The target is Csm2, a CRISPR system protein from Bacteroidota. Its binding site is a helical surface where nonpolar side chains lie among charged and polar ones.

Target sequence: MEDLDKIHPEQLIKAAEDKGKALSKNLKTNQVRNFFSAVLSIKNKVELMGNDFKFNEIETELILLKPKLAYAAGRQTSVRPFKEFVDEALEALIKAKDKKKALENFFSLVESFVAYHKYHGGN

The starting design, a 64-residue minibinder: NNDANDPNAPEEGRELARLLGELEALGLMTRALYDEVFREAMADAEYRRAVIKYVKELLERRAQ

Predicted complex (target, then binder):
């Protein structure tokens, strides 16, 4: 998932839907509740910054999403494919030139994943 | 497992404090976040080791 700041919306949605469908049976969202809570917290901070967006103010919290997923995947192997999906997105975000656009796309990716996971029968 | 029984907890705690202190000195971590992360990581050895791994990676990336 390269160039997260430049990804076409159709590609973003397709990635989210494909993964949400693929994990609908084996991943239960309560297994990664702390991850989703942390993503929401970061999203709220970014929204509060508005035009004063500074990536440095949320970079560490963004990176700390990785140990939350690693911990969850260590407890439940069913989380591992989700961890790999998110880790790839986070690396693309870290490499992106337009950090704010990449963050917006990351939030959309995660939110769309949840929607399609549930749409395909996931709990 | 329970951190009270982990023989590596004192050394890993010192390493974690050093790493989080580096983030704070760089302006990448507030004292409030430092305290929260440290408390959570010292309560669970598996989580602590994951935090140490990824904070090291962040610091290495910024050093390059």
């Amino acid at each position: 998932m390269e160039d997260l700041d430049k990804i076409h919306p159709e590609q973003l949605i397709k990635a989210a839907e494909d993964k949400g469908k693929a994990l609908s049976k084996n991943l239960k969202t309560n297994q990664v509740r702390n991850f989703f809570s942390a993503v929401l917290s970061i999203k709220n901070k970014v929204e509060l910054m508005g035009n004063d967006f500074k990536f440095n103010e949320i970079e560490t919290e963004l990176i700390l999403l990785k140990p939350k997923l690693a911990y969850a995947a260590g407890r439940q192997t069913s989380v591992r494919p989700f961890k790999e999906f998110v880790d790839e997105a986070l690396e693309a975000l870290i490499k992106a030139k337009d950090k704010k656009k990449a963050l917006e796309n990351f939030f959309s990716l995660v939110e769309s994943f949840v929607a399609y996971h549930k749409y395909h029968g996931g709990n | 497992n329970n951190d009270a029984n982990d023989p590596n907890a004192p050394e890993e705690g010192r390493e974690l404090a050093r790493l989080l202190g580096e983030l704070e000195a760089l302006g990448l971590m507030t004292r409030a976040l430092y305290d929260e992360v440290f408390r959570e990581a010292m309560a669970d050895a598996e989580y602590r080791r994951a935090v140490i791994k990824y904070v090291k990676e962040l610091l290495e990336r910024r050093a390059q």

The site runs mainly from target Asn56 to Tyr71, with Ile94 alongside, and the binder meets it chiefly with its third helix. Each variant is made from the template, meaning the best design so far. All structures and effects on binding here are computer predictions, not measurements.

## Variant 1: positions 10 and 46

The binder gets glycine in place of Pro10 and valine in place of Glu46. Pro10, in the first helix, has no lasting target contact, while Glu46, in the third, rests against target Tyr71. Predicted affinity increases, and this variant becomes the template.

Gly10 makes no stable contact either, and Val46 only grazes target Ala70 and Tyr71. Binder Val51 gains contact with target Leu64, while binder Asp44 loses its hydrogen bond to target Tyr71. These contacts do not clearly explain the gain, and neither change can be credited alone.

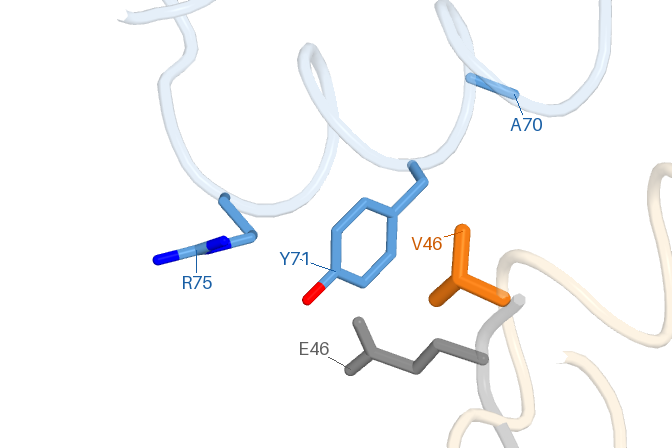
Valine (orange) in place of Glu46 (gray), with target Ala70, Tyr71 and Arg75 in blue. Each close-up shows one of several predicted models, with close polar atoms joined by dashes; some don't hold up in repeat predictions, and the text doesn't count them.

## Variant 2: position 50

This variant has asparagine in place of Ala50, a third-helix residue lying against target Pro67. Computed binding goes down sharply.

Asn50 touches both Pro67 and Ala70 on the target. Neither side chain can hydrogen-bond with an amide, so asparagine probably gives up water for little return.

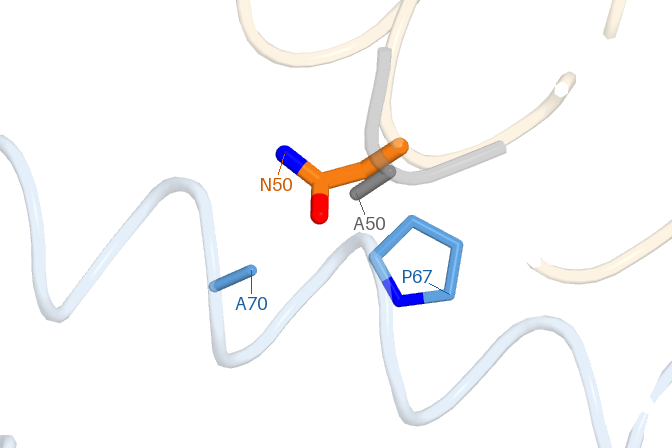
Asparagine in place of Ala50, with target Pro67 and Ala70.

## Variant 3: position 28

In a binder loop, threonine goes in place of Leu28, which leans on target Asn56 and makes a backbone hydrogen bond to target Thr60. The variant is far inferior by the score.

Thr28 keeps the backbone bond and adds another hydrogen bond to target Thr60, but loses the packing. The added bond apparently cannot replace leucine's fit.

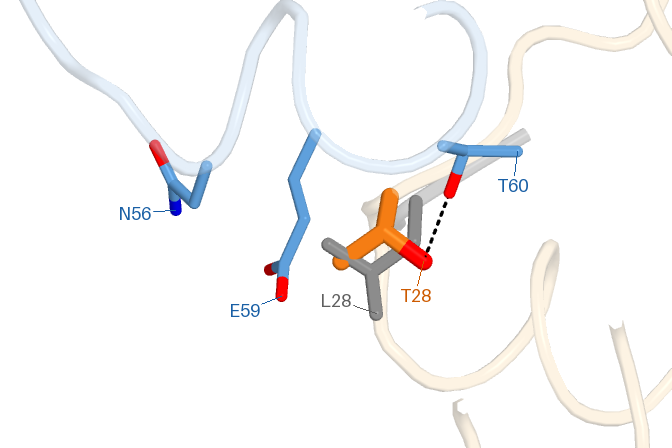
Threonine in place of Leu28, with target Asn56, Glu59 and Thr60.

## Variant 4: positions 50 and 54

The third helix takes serine in place of Ala50 and leucine in place of Tyr54. Both original residues touch target Pro67, and the tyrosine also meets target Lys66. The pair is predicted to be strongly deleterious.

No reliable bound arrangement emerges. Losing the aromatic ring may matter, as may serine's weaker preference for helices.

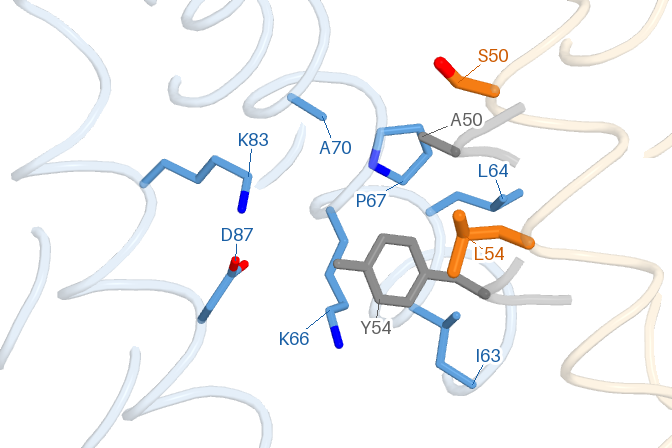
Serine in place of Ala50 and leucine in place of Tyr54, with target residues including Lys66, Pro67 and Ala70.

## Variant 5: positions 28 and 47

Here valine stands in place of Leu28, the neighbor of target Asn56 and Thr60, and glutamate in place of Tyr47, which covers target Pro67 and Tyr71 from the third helix. Predicted affinity decreases greatly.

The binder cannot be placed with confidence, perhaps because two separate patches lose packing at once.

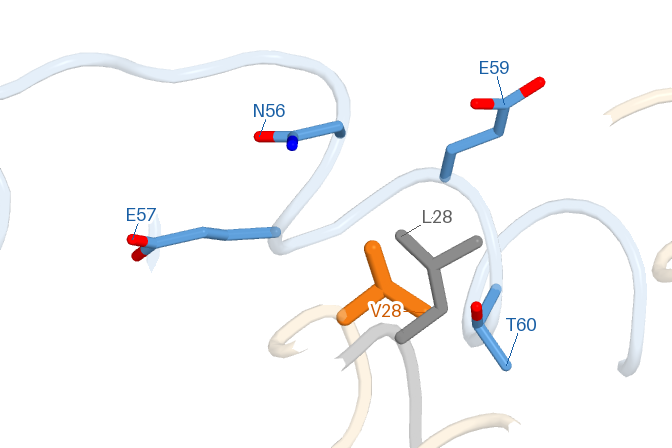
Valine in place of Leu28, with target Asn56, Glu57, Glu59 and Thr60.

## Variant 6: position 28

The change is glutamine in place of Leu28, the loop residue beside target Asn56 and Thr60. This variant is predicted to bind much worse.

Gln28 retains only the backbone hydrogen bond to target Thr60. A flexible polar side chain seems a poor substitute for leucine's compact nonpolar surface.

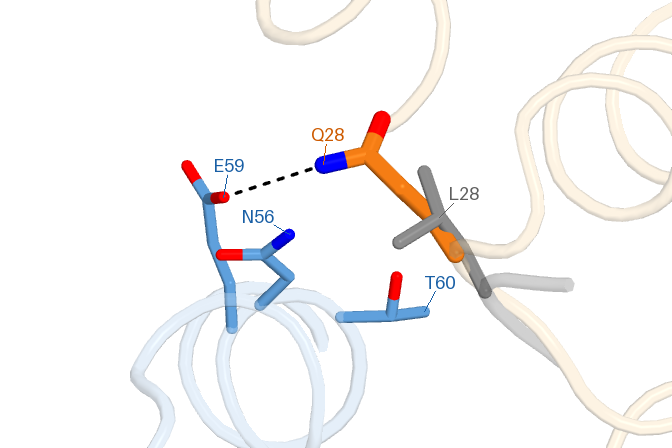
Glutamine in place of Leu28, with target Asn56, Glu59 and Thr60.

## Variant 7: position 58

Lysine goes in place of Leu58, which sits in the third helix against target Glu59. Computed binding goes down by a wide margin.

Lys58 forms a salt bridge with target Glu59 and touches target Ile63, and binder Asp44 and Val46 gain contacts with target Tyr71. However, binder Val51, Arg61 and Arg62 lose their respective contacts with target Leu64, Ile94 and Asn56. The salt bridge probably fails to repay those losses and the cost of partly burying a charge.

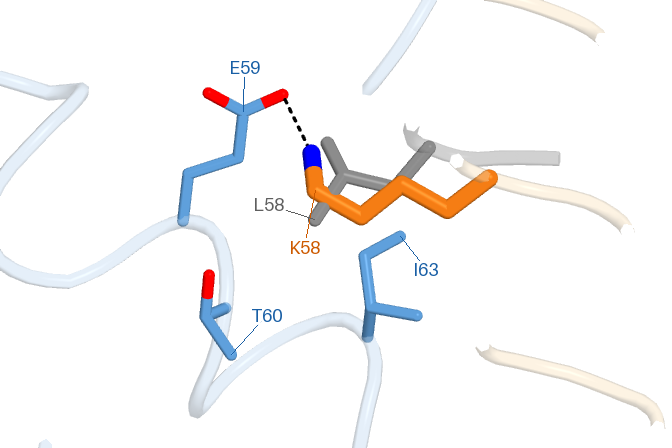
Lysine in place of Leu58, with target Glu59, Thr60 and Ile63.

## Variant 8: positions 50 and 61

This variant combines glutamate in place of Ala50, next to target Pro67, with leucine in place of Arg61, which reaches target Ile94 from late in the third helix. It is inferior by the score.

Glu50 meets target Pro67 and Ala70, while Leu61 only brushes target Ile94. Among other shifts, binder Glu40 gains a salt bridge to target Lys68. Either the charge on a nonpolar patch or the looser packing at position 61 could be responsible.

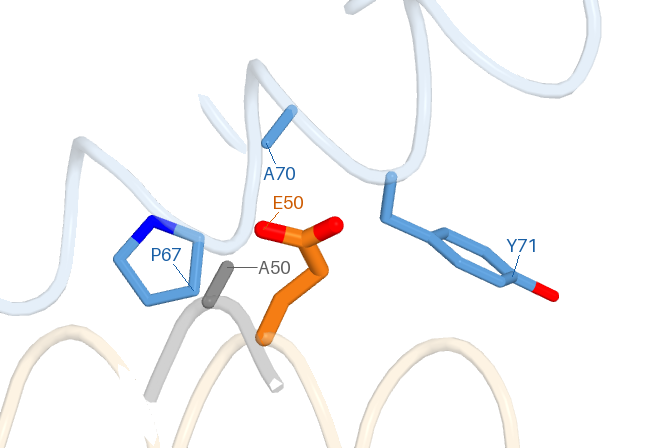
Glutamate in place of Ala50, with target Pro67, Ala70 and Tyr71.

## Variant 9: positions 50 and 54

Aspartate in place of Ala50 accompanies leucine in place of Tyr54. The template's residues both contact target Pro67, with the tyrosine extending to target Lys66. Predicted affinity decreases steeply.

The binding geometry is too uncertain to interpret. Aspartate generally suits helices and nonpolar surfaces poorly, but its effect cannot be separated from losing the ring.

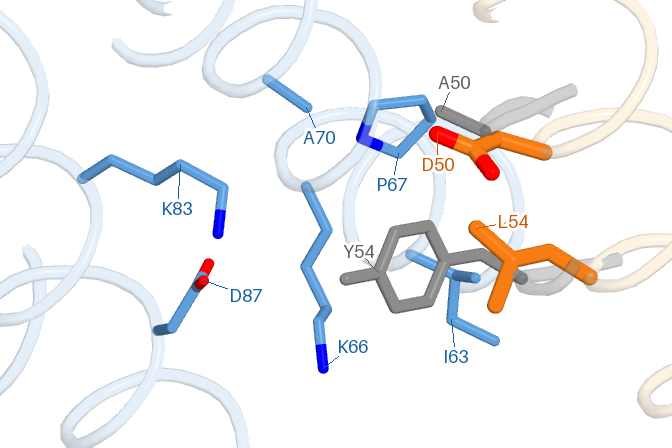
Aspartate in place of Ala50 and leucine in place of Tyr54, with target residues including Lys66, Pro67 and Ala70.

## Variant 10: position 47

Histidine goes in place of Tyr47, which lies across target Pro67 and Tyr71. The change is predicted to be highly deleterious.

His47 keeps both partners. Binder Leu58 gains contact with target Thr60, and binder Val51 parts from target Leu64. Such modest shifts hardly explain the drop, though a smaller, more polar ring may cover the patch less well.

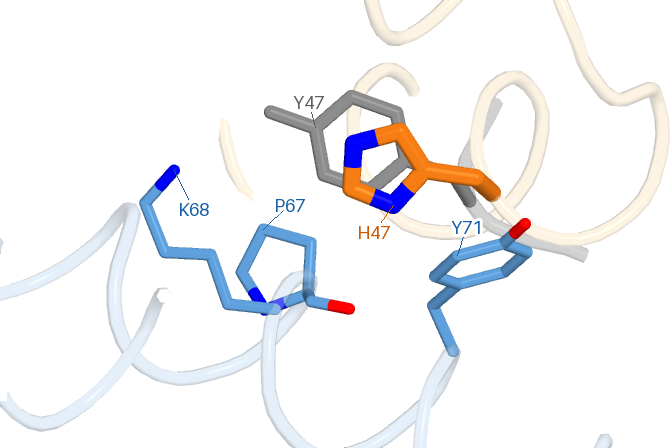
Histidine in place of Tyr47, with target Pro67, Lys68 and Tyr71.

## Variant 11: position 37

The second helix receives isoleucine in place of Val37, which just skims target Leu64. The result is far inferior by the score.

Ile37 now presses on target Leu64 while binder Val51 loses that contact, and binder Asp44 and Val46 gain contacts with target Tyr71. The extra bulk might disturb how the binder's helices sit together, but the cause is unclear.

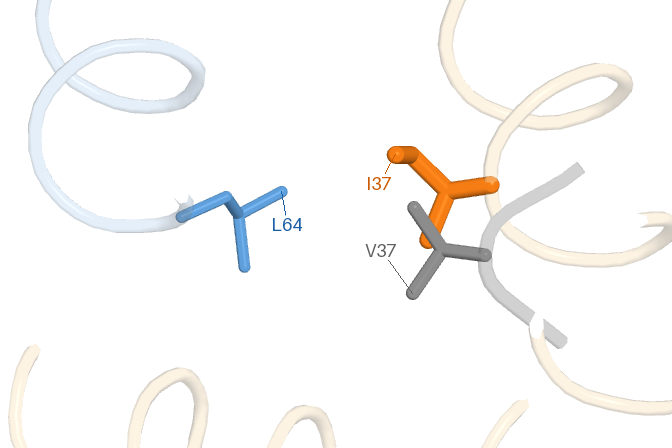
Isoleucine in place of Val37, with target Leu64.

## Variant 12: positions 33 and 62

The changes are asparagine in place of Leu33 and tyrosine in place of Arg62. Leu33, in the second helix, lightly touches target Thr60, Glu61 and Leu64. Arg62, in the third, hydrogen-bonds to target Asn56 and forms a salt bridge with target Glu59. Computed binding goes down heavily.

Asn33 hydrogen-bonds to target Glu61, and Tyr62 both bonds to and rests on target Glu59. These neutral interactions may not make up for the lost charge pair and nonpolar side chain.

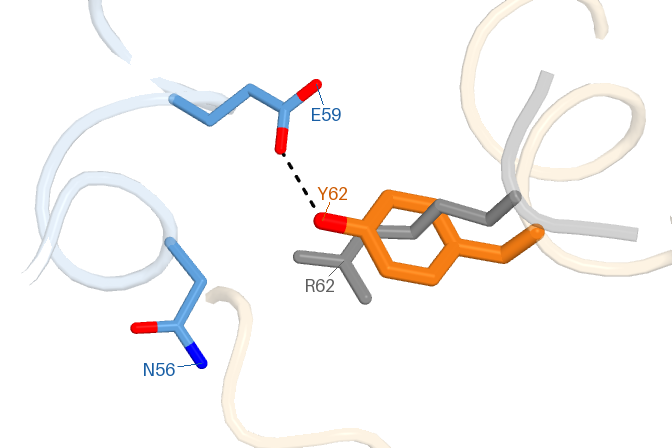
Tyrosine in place of Arg62, with target Asn56 and Glu59.

## Variant 13: positions 40 and 44

Histidine goes in place of Glu40, a second-helix residue in glancing contact with target Lys68, and leucine in place of Asp44, a loop residue against target Tyr71. The variant is predicted to bind worse.

His40 finds no consistent partner, while Leu44 stays on target Tyr71, joined by binder Val46. Removing negative charge near target Lys68 may hurt, or the loop may prefer aspartate.

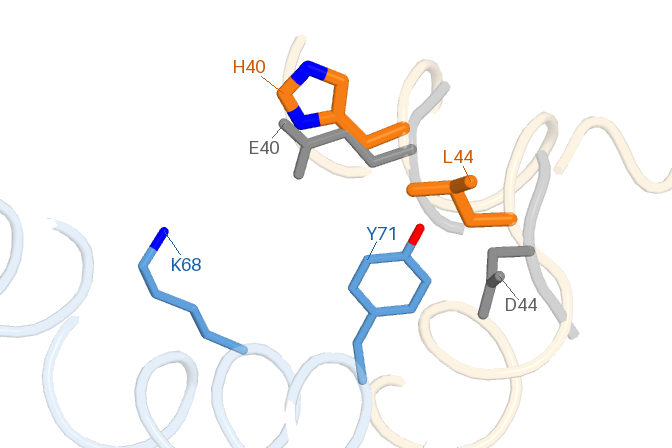
Histidine in place of Glu40 and leucine in place of Asp44, with target Lys68 and Tyr71.

## Variant 14: position 28

This time histidine sits in place of Leu28, beside target Asn56 and Thr60. Predicted affinity decreases sharply.

His28 preserves both the packing and the backbone hydrogen bond, so its contacts do not account for the result. Together with threonine and glutamine, it suggests that leucine's shape and nonpolar character both matter here.

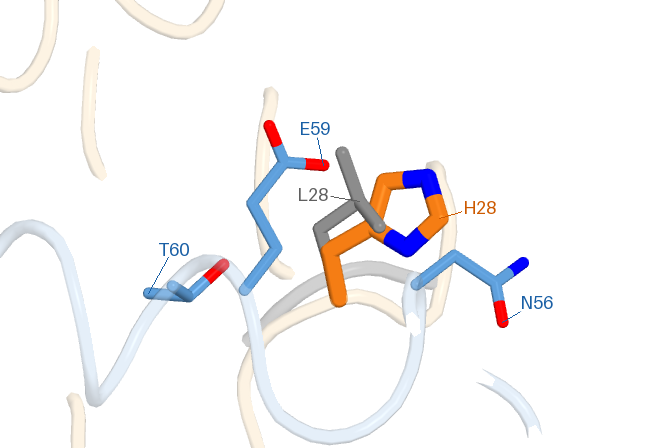
Histidine in place of Leu28, with target Asn56, Glu59 and Thr60.

## Variant 15: position 50

Leucine goes in place of Ala50, whose only target partner is Pro67. The variant is superior by the score and becomes the template.

Leu50 spans target Pro67, Ala70 and Tyr71. Binder Asp44 regains its hydrogen bond to that tyrosine and binder Val46 settles against it, although binder Val51 leaves target Leu64. Asparagine and glutamate also reach target Ala70, so the benefit likely comes from covering this patch with a nonpolar side chain.

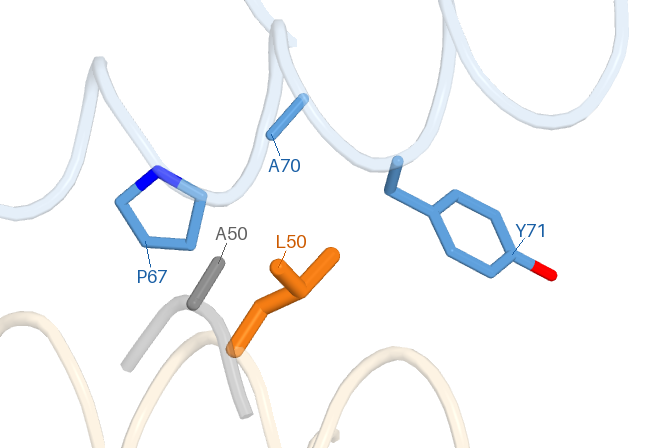
Leucine in place of Ala50, with target Pro67, Ala70 and Tyr71.

## Variant 16: positions 47 and 50

The new template takes isoleucine in place of Tyr47 and aspartate in place of Leu50. Between them, the outgoing residues cover target Pro67, Lys68, Ala70 and Tyr71. The variant is predicted to bind far worse.

No dependable pose results. Removing a ring and adding a charge plausibly undo the packing over this patch.

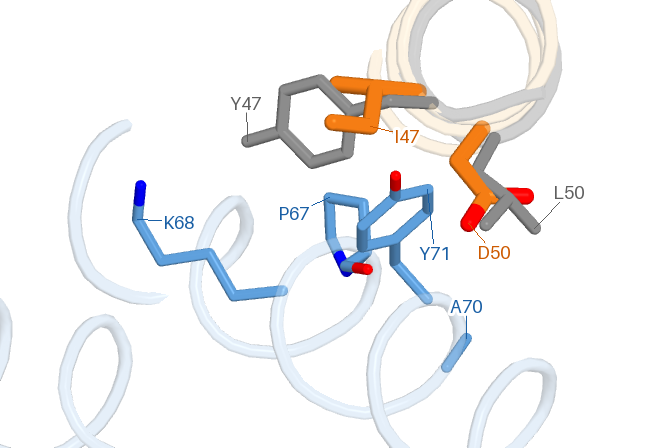
Isoleucine in place of Tyr47 and aspartate in place of Leu50, laid onto the template's pose, with target Pro67, Lys68, Ala70 and Tyr71.

## What the target wants

The best design is variant 15, which carries Gly10, Val46 and Leu50. It is predicted to bind far better than the start, with a confidently modelled interface.

Its sequence: NNDANDPNAGEEGRELARLLGELEALGLMTRALYDEVFREAMADAVYRRLVIKYVKELLERRAQ

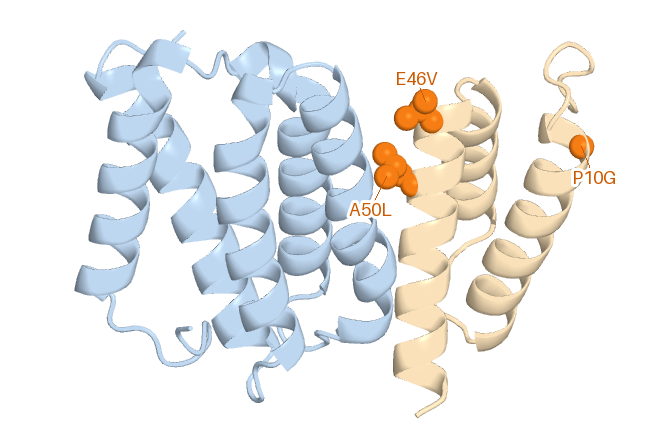
The final complex, with the target pale blue, the binder pale orange and side chains that differ from the start as orange spheres.

The predictions favor nonpolar and aromatic cover around target Pro67, Ala70 and Tyr71, supplied by binder Tyr47 and Leu50 with Val46, Val51 and Tyr54 alongside. Toward target Asn56, Glu59 and Thr60, they favor leucine at binder positions 28 and 58. Polar contacts complete the modelled interface: binder Glu40 pairs with target Lys68, binder Asp44 with target Tyr71, and binder Arg61 and Arg62 with target Glu59. The case for these polar residues, and for Val46 and Tyr54, is less direct because they change only in combination, and Val51 is never varied.

The predictions disfavor polar or charged replacements at binder positions 28, 50 and 58, histidine at 47 and isoleucine at 37. In these variants, a new hydrogen bond or salt bridge does not compensate for giving up a well-fitted nonpolar side chain.